Q: Which surface of the target does this binder cover? The target is the Pcc1-like subunit of the KEOPS complex, from Acidianus, and the binder is a nanobody.

A: It covers a patch built mainly from two target helices, one contributing E16, S20, I23 and D24, the other running from T59 to K81. The loop from V26 to P29 lies at the edge. Leucines L73, L74, L77 and L78 make much of the patch greasy, while E66, D24, D27, K80 and K81 add charge. The structures and the binding verdicts here are all computed; none comes from an experiment.

Q: Here are the two starting sequences, each numbered straight along its chain.
Target: MKANIKIVADSYYAKEIVESMKIDNVDIPKGMDIKMSYTKNQIIVELSIEVTSSKSILTLRNTADEILEQITLLNNLLQKKDR
Starting nanobody: QVQLQESGGGLEQAGDSLRLSCAASGLILRNPLRGWFRQAPGKEREFVAYIDWSGRDIYYTNSVKGRFTISRDNAKNTVYLQMNSLKPEDTAVYYCARLLFLGDVLDEELASYWGQGTQVTVSS

A: In the starting model, CDR1 residues I28 and L29 lie against T59, N62, T63 and E66 of the target, and R30 reaches V26 and D27. In CDR3, L100, L102 and L110 cover the leucines, F101 meets S20, I23 and D24, and E109 pairs with K80.

Q: The first step is N31G, in CDR1. N31 has no steady contact with the target. If N31G were adopted, would it be worth keeping for binding purposes?

A: Yes, predicted binding improves with it, and G31 enters the working design. G31 itself only brushes target D24. Elsewhere, binder I28 now also packs against E66, and binder D107 forms a salt bridge with K81. Perhaps the smaller, more flexible glycine lets the loops settle better.

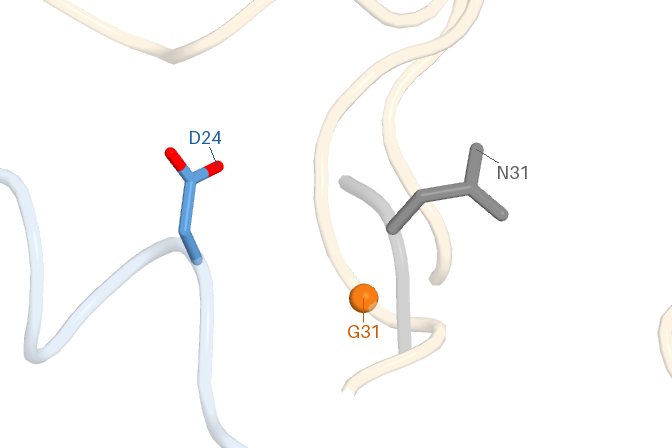
Close-up of N31G near target D24, with the old side chain gray, the new one orange and the target blue. Dashes in these pictures mark polar contacts in a single prediction; some don't hold up in repeat predictions, and the text doesn't count them.

Q: Next is R98E, at the base of CDR3. R98 makes only slight contact with target Q70. Does the R98E substitution tend to improve or spoil binding to the target?

A: It tends to spoil it, and the predicted loss is large, so R98 stays. The model finds no dependable placement for the E98 variant. The old contact is too slight to explain that, but the substitution reverses a charge, and the positive charge may matter here.

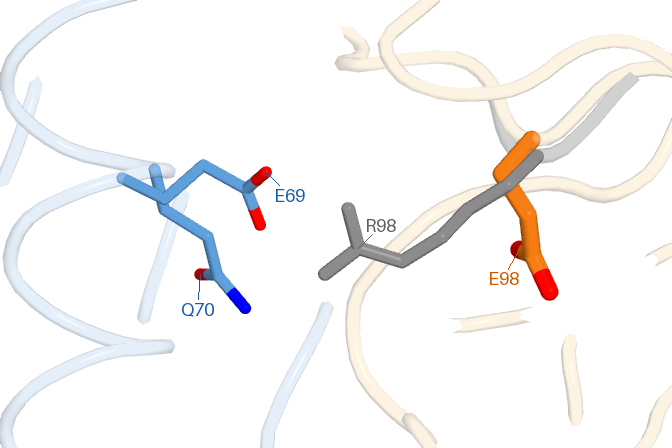
Close-up of R98E laid onto the earlier design's pose, with target E69 and Q70.

Q: Then L29V, in CDR1. L29 packs against target T63, E66 and I67, and its backbone hydrogen-bonds to E66. Is L29V an upgrade?

A: No, a predicted downgrade, and L29 is retained. With V29 the modelled complex loses its reliable pose. Valine is also greasy but smaller, so it probably fills this spot less well.

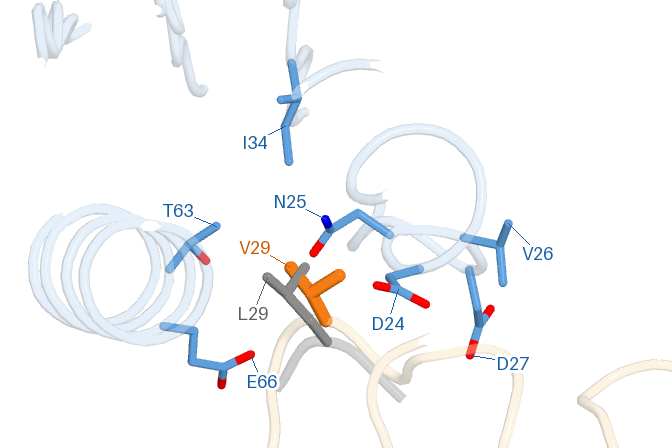
Close-up of L29V, with target T63, E66 and nearby residues from D24 to D27.

Q: The next step is L110D, in CDR3. L110 packs against target L77. What is the best estimate: does L110D strengthen, weaken or preserve binding?

A: It weakens it greatly, by this computed estimate, and L110 remains. No trustworthy pose emerges for D110. A likely reason is that a negative charge is poorly suited to a greasy leucine surface.

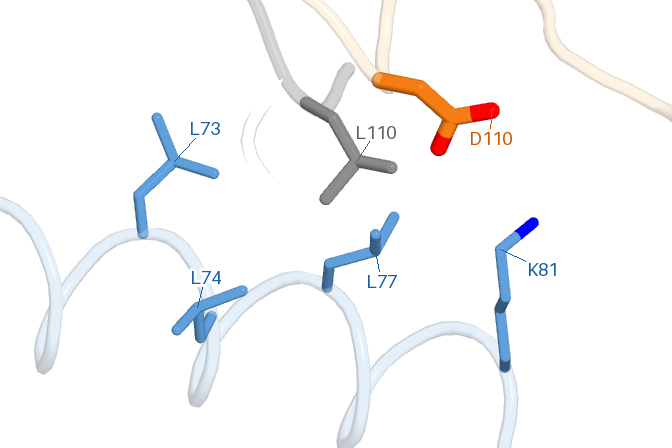
Close-up of L110D laid onto the earlier design's pose, with target L73, L74, L77 and K81.

Q: Now E109I, beside it. E109 packs against target L77 and forms a salt bridge with K80. Would swapping the working design for the E109I variant improve our hit against the target?

A: No, a large setback in the predictions, so E109 stays. The model cannot place the I109 variant with confidence. Isoleucine could suit L77, but it carries no charge to pair with K80, which probably costs more.

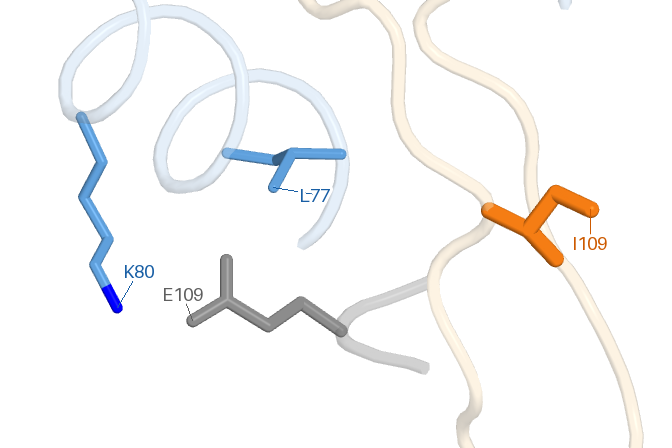
Close-up of E109I laid onto the earlier design's pose, with target L77 and K80.

Q: Back in CDR1, the substitution is P32L. P32 packs against target D24. If P32L were adopted, would it be worth keeping for binding purposes?

A: Yes, binding is predicted to improve, and L32 joins G31 in the working design. L32 packs against D24 and V26, and its backbone hydrogen-bonds to D24. Binder R98 now forms a salt bridge with D24, I28 reaches T59, and D107 packs against L77. In exchange, D107 gives up its salt bridge with K81, Y113 its hydrogen bond to E69, and L29 its packing on E66. Leucine's longer greasy side chain probably helps it reach V26.

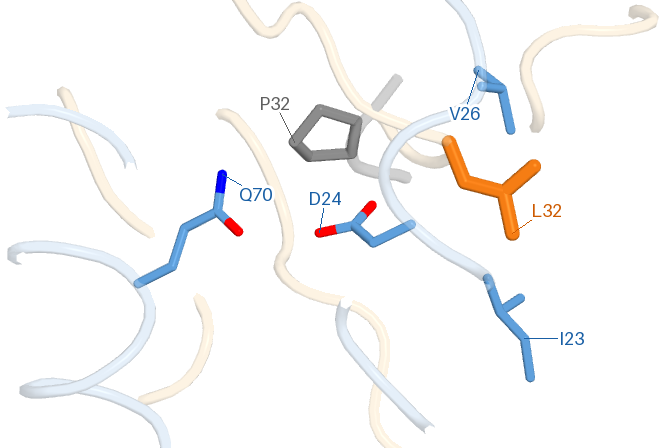
Close-up of P32L, with target I23, D24, V26 and Q70.

Q: The next step is V105L, in CDR3. V105 only grazes target L77 and K81. Does the V105L substitution tend to improve or spoil binding?

A: It tends to spoil it, according to the predictions, and V105 is kept. L105 does pack against L77, but the backbone hydrogen bond from L32 to D24 and the salt bridge from R98 to D24 both disappear. The bulkier side chain may disturb the fit elsewhere, costing more than its own contact gains.

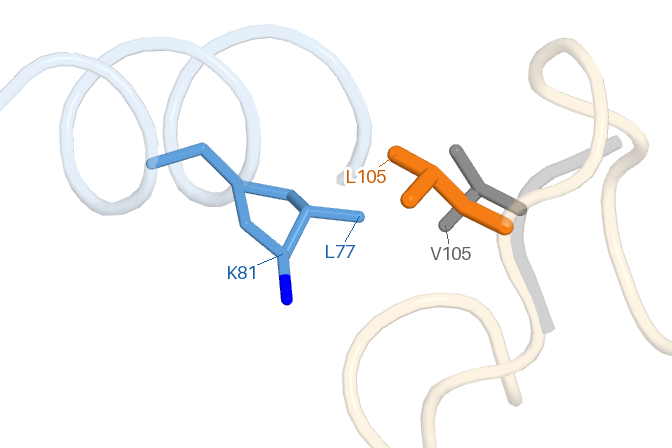
Close-up of V105L, with target L77 and K81.

Q: L110 comes up again, this time as L110R. It still packs against target L77. Is L110R an upgrade?

A: No, a steep predicted downgrade, and L110 stays. R110 leaves the model without a convincing pose. L110D fared just as badly, so charge of either sign seems unwelcome against L77.

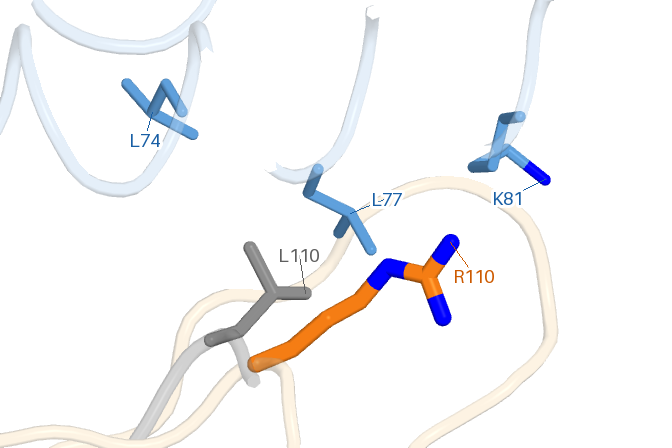
Close-up of L110R laid onto the earlier design's pose, with target L74, L77 and K81.

Q: Now L102E, also in CDR3. L102 packs against target E16, L74 and L78. Does L102E strengthen, weaken or preserve binding, as a best estimate?

A: It weakens it severely, by this modelled estimate, so L102 is retained. The E102 variant has no reliable placement. It puts a negative charge where the old side chain met two leucines and the acidic E16, which is a likely cause.

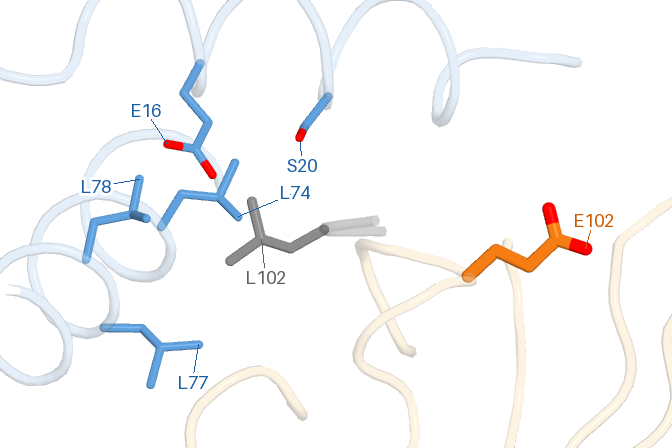
Close-up of L102E laid onto the earlier design's pose, with target E16, S20, L74, L77 and L78.

Q: The next step is D104N, in CDR3. D104 has no steady contact with the target. Would swapping the working design for the D104N variant improve our hit?

A: Yes, a large predicted improvement, and N104 joins G31 and L32. Yet N104 has no steady contact either. Binder I28 gains packing on T63, while L32 loses one of its backbone hydrogen bonds with D24. The substitution removes a negative charge, but the contacts do not explain so large a gain.

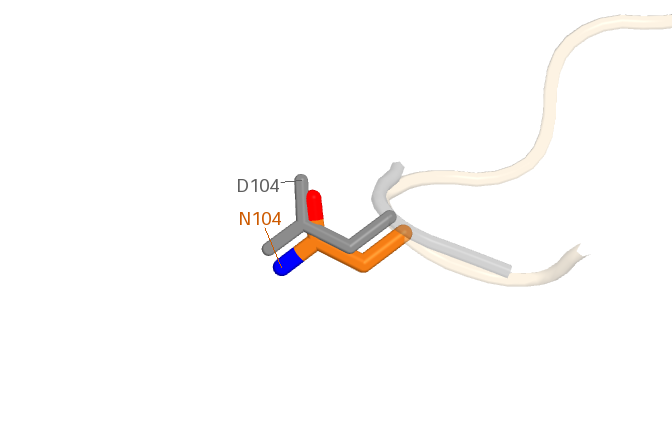
Close-up of D104N, with no target residue close enough to be drawn.

Q: E109 is changed again, now to tyrosine: E109Y. E109 packs against target L77 and K80 and holds its salt bridge with K80. If E109Y were adopted, would it be worth keeping?

A: No, predicted binding declines with it, and E109 stays. Y109 still packs against L77 but loses K80. As with E109I, the missing negative charge is the probable cost.

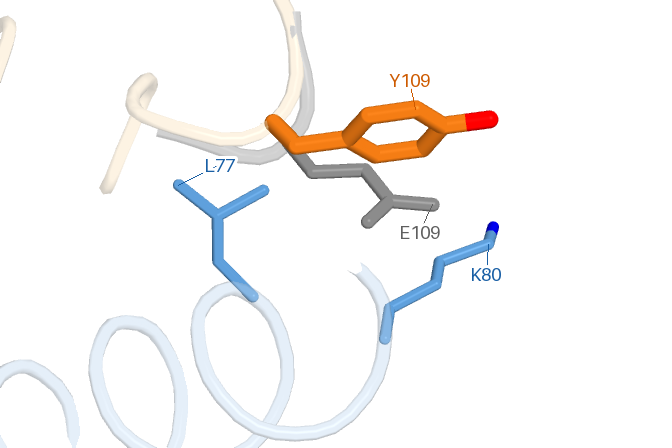
Close-up of E109Y, with target L77 and K80.

Q: In CDR1, the next substitution is L27F. L27 only skims target E66. Does L27F tend to improve or spoil binding?

A: It tends to spoil it, with a large predicted loss, so L27 is kept. F27 touches E66 just as lightly. Around it, binder R34 gains a salt bridge with D24, but I28 loses T63, and L32 loses V26 and its backbone hydrogen bond to D24. The larger aromatic ring may push CDR1 out of a good fit.

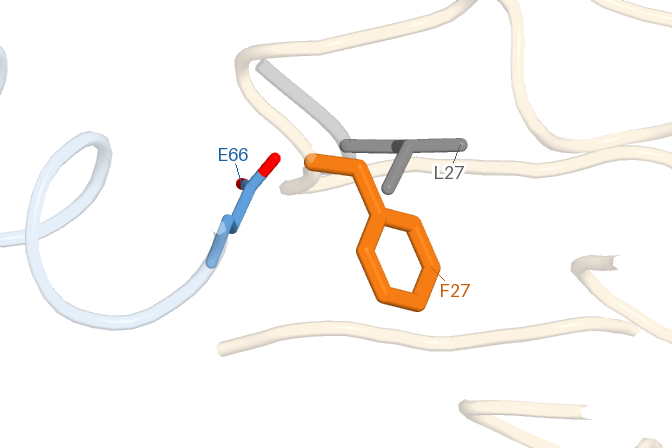
Close-up of L27F, with target E66.

Q: R98 returns as R98S. In the working design, R98 forms a salt bridge with target D24. Is R98S an upgrade?

A: No, a major downgrade by prediction, and R98 remains. The model gives no credible pose for S98. Serine has no charge to pair with D24, and R98E lost the positive charge too.

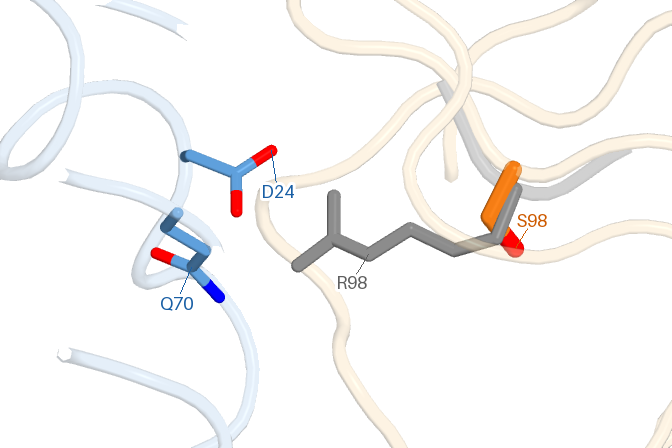
Close-up of R98S laid onto the earlier design's pose, with target D24 and Q70.

Q: The following step is L100I, in CDR3. L100 packs against target Q70, L73 and L74. Does L100I strengthen, weaken or preserve binding?

A: It weakens it, by this computed estimate, and L100 stays. I100 keeps Q70 and L74 but loses L73. Backbone hydrogen bonds to S20 and D24 appear at F101, and another with D24 at L32, yet they do not rescue the prediction. Isoleucine is equally greasy but shaped differently, so fit may be the issue.

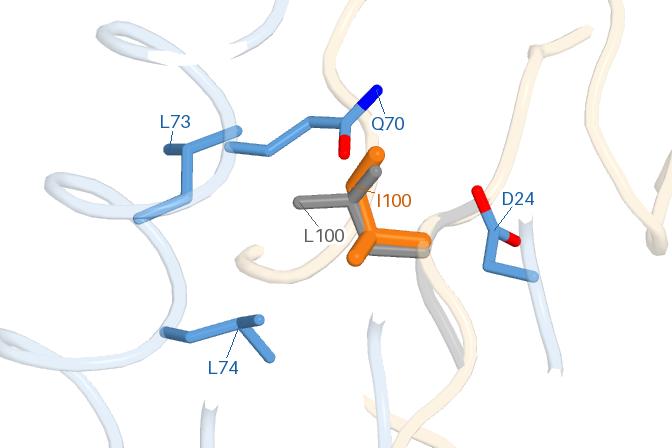
Close-up of L100I, with target D24, Q70, L73 and L74.

Q: Now A111G, in CDR3. A111 has only a faint contact with target L73. Would swapping the working design for the A111G variant improve our hit?

A: No, a large setback is predicted, and A111 is retained. The G111 variant has no dependable pose. So faint a contact cannot account for this; glycine's extra flexibility may loosen the loop.

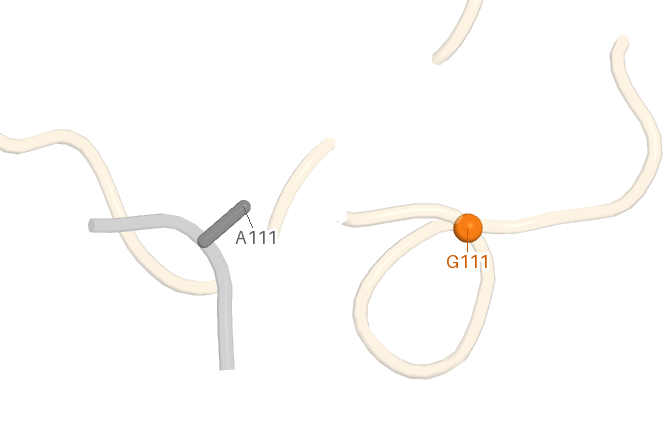
Close-up of A111G laid onto the earlier design's pose, with no target residue close enough to be drawn.

Q: Next is W53K, in CDR2. W53 packs against target V26 and D27. If W53K were adopted, would it be worth keeping?

A: No, binding is predicted to decline sharply, and W53 stays. K53 forms a salt bridge with D27, but it loses V26, as does L32. The new charge pair probably does not repay the loss of a broad aromatic side chain.

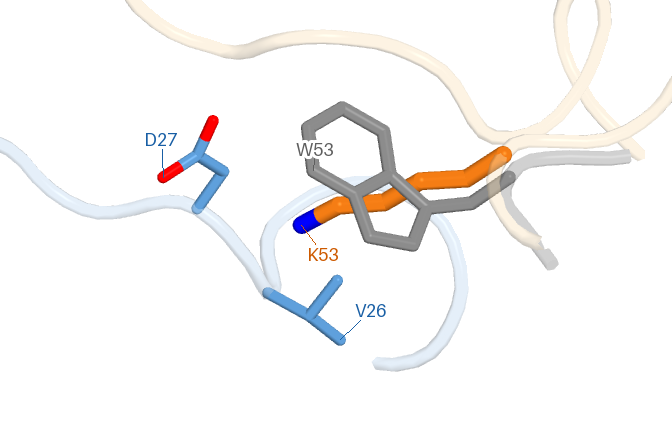
Close-up of W53K, with target V26 and D27.

Q: Which design stands best after all these steps?

A: The one carrying N31G + P32L + D104N, predicted to bind far better than the start.
Best design: QVQLQESGGGLEQAGDSLRLSCAASGLILRGLLRGWFRQAPGKEREFVAYIDWSGRDIYYTNSVKGRFTISRDNAKNTVYLQMNSLKPEDTAVYYCARLLFLGNVLDEELASYWGQGTQVTVSS

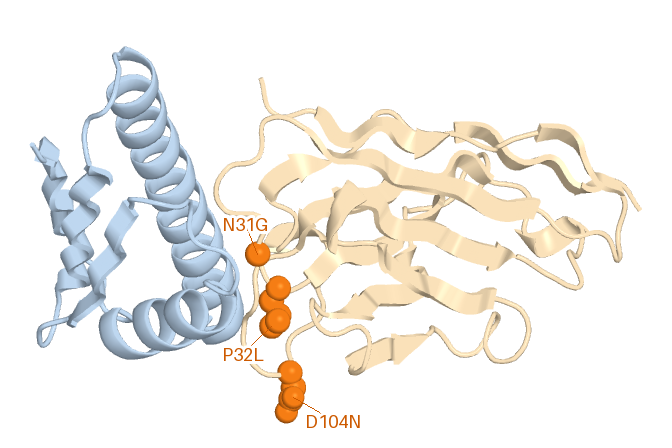
The whole final complex, with the target pale blue, the binder pale orange and the changed side chains as orange spheres.

Q: So what does this target want from a binder?

A: The predictions favor greasy side chains over the target's leucines: L100 on L73 and L74, L102 on L74, L77 and L78, and L110 on L77. Charge fails at 102 and 110, and even isoleucine falls short at 100. In CDR1, I28 and L29 cover the stretch from T59 to I67, and L29 should not shrink to valine. L32 suits D24 and V26 better than proline does. W53 should keep its broad aromatic face on V26 and D27.

Charges matter at two places. Position 98 wants a positive side chain, which pairs with D24, and position 109 a negative one, which pairs with K80; every substitution tried at either is predicted to hurt. Some positions with little or no contact matter too. G31 and N104 are favored, though the reason for N104 is unclear, while changes at L27, V105 and A111 are best avoided. A new contact alone is a poor guide, as V105L and W53K both show.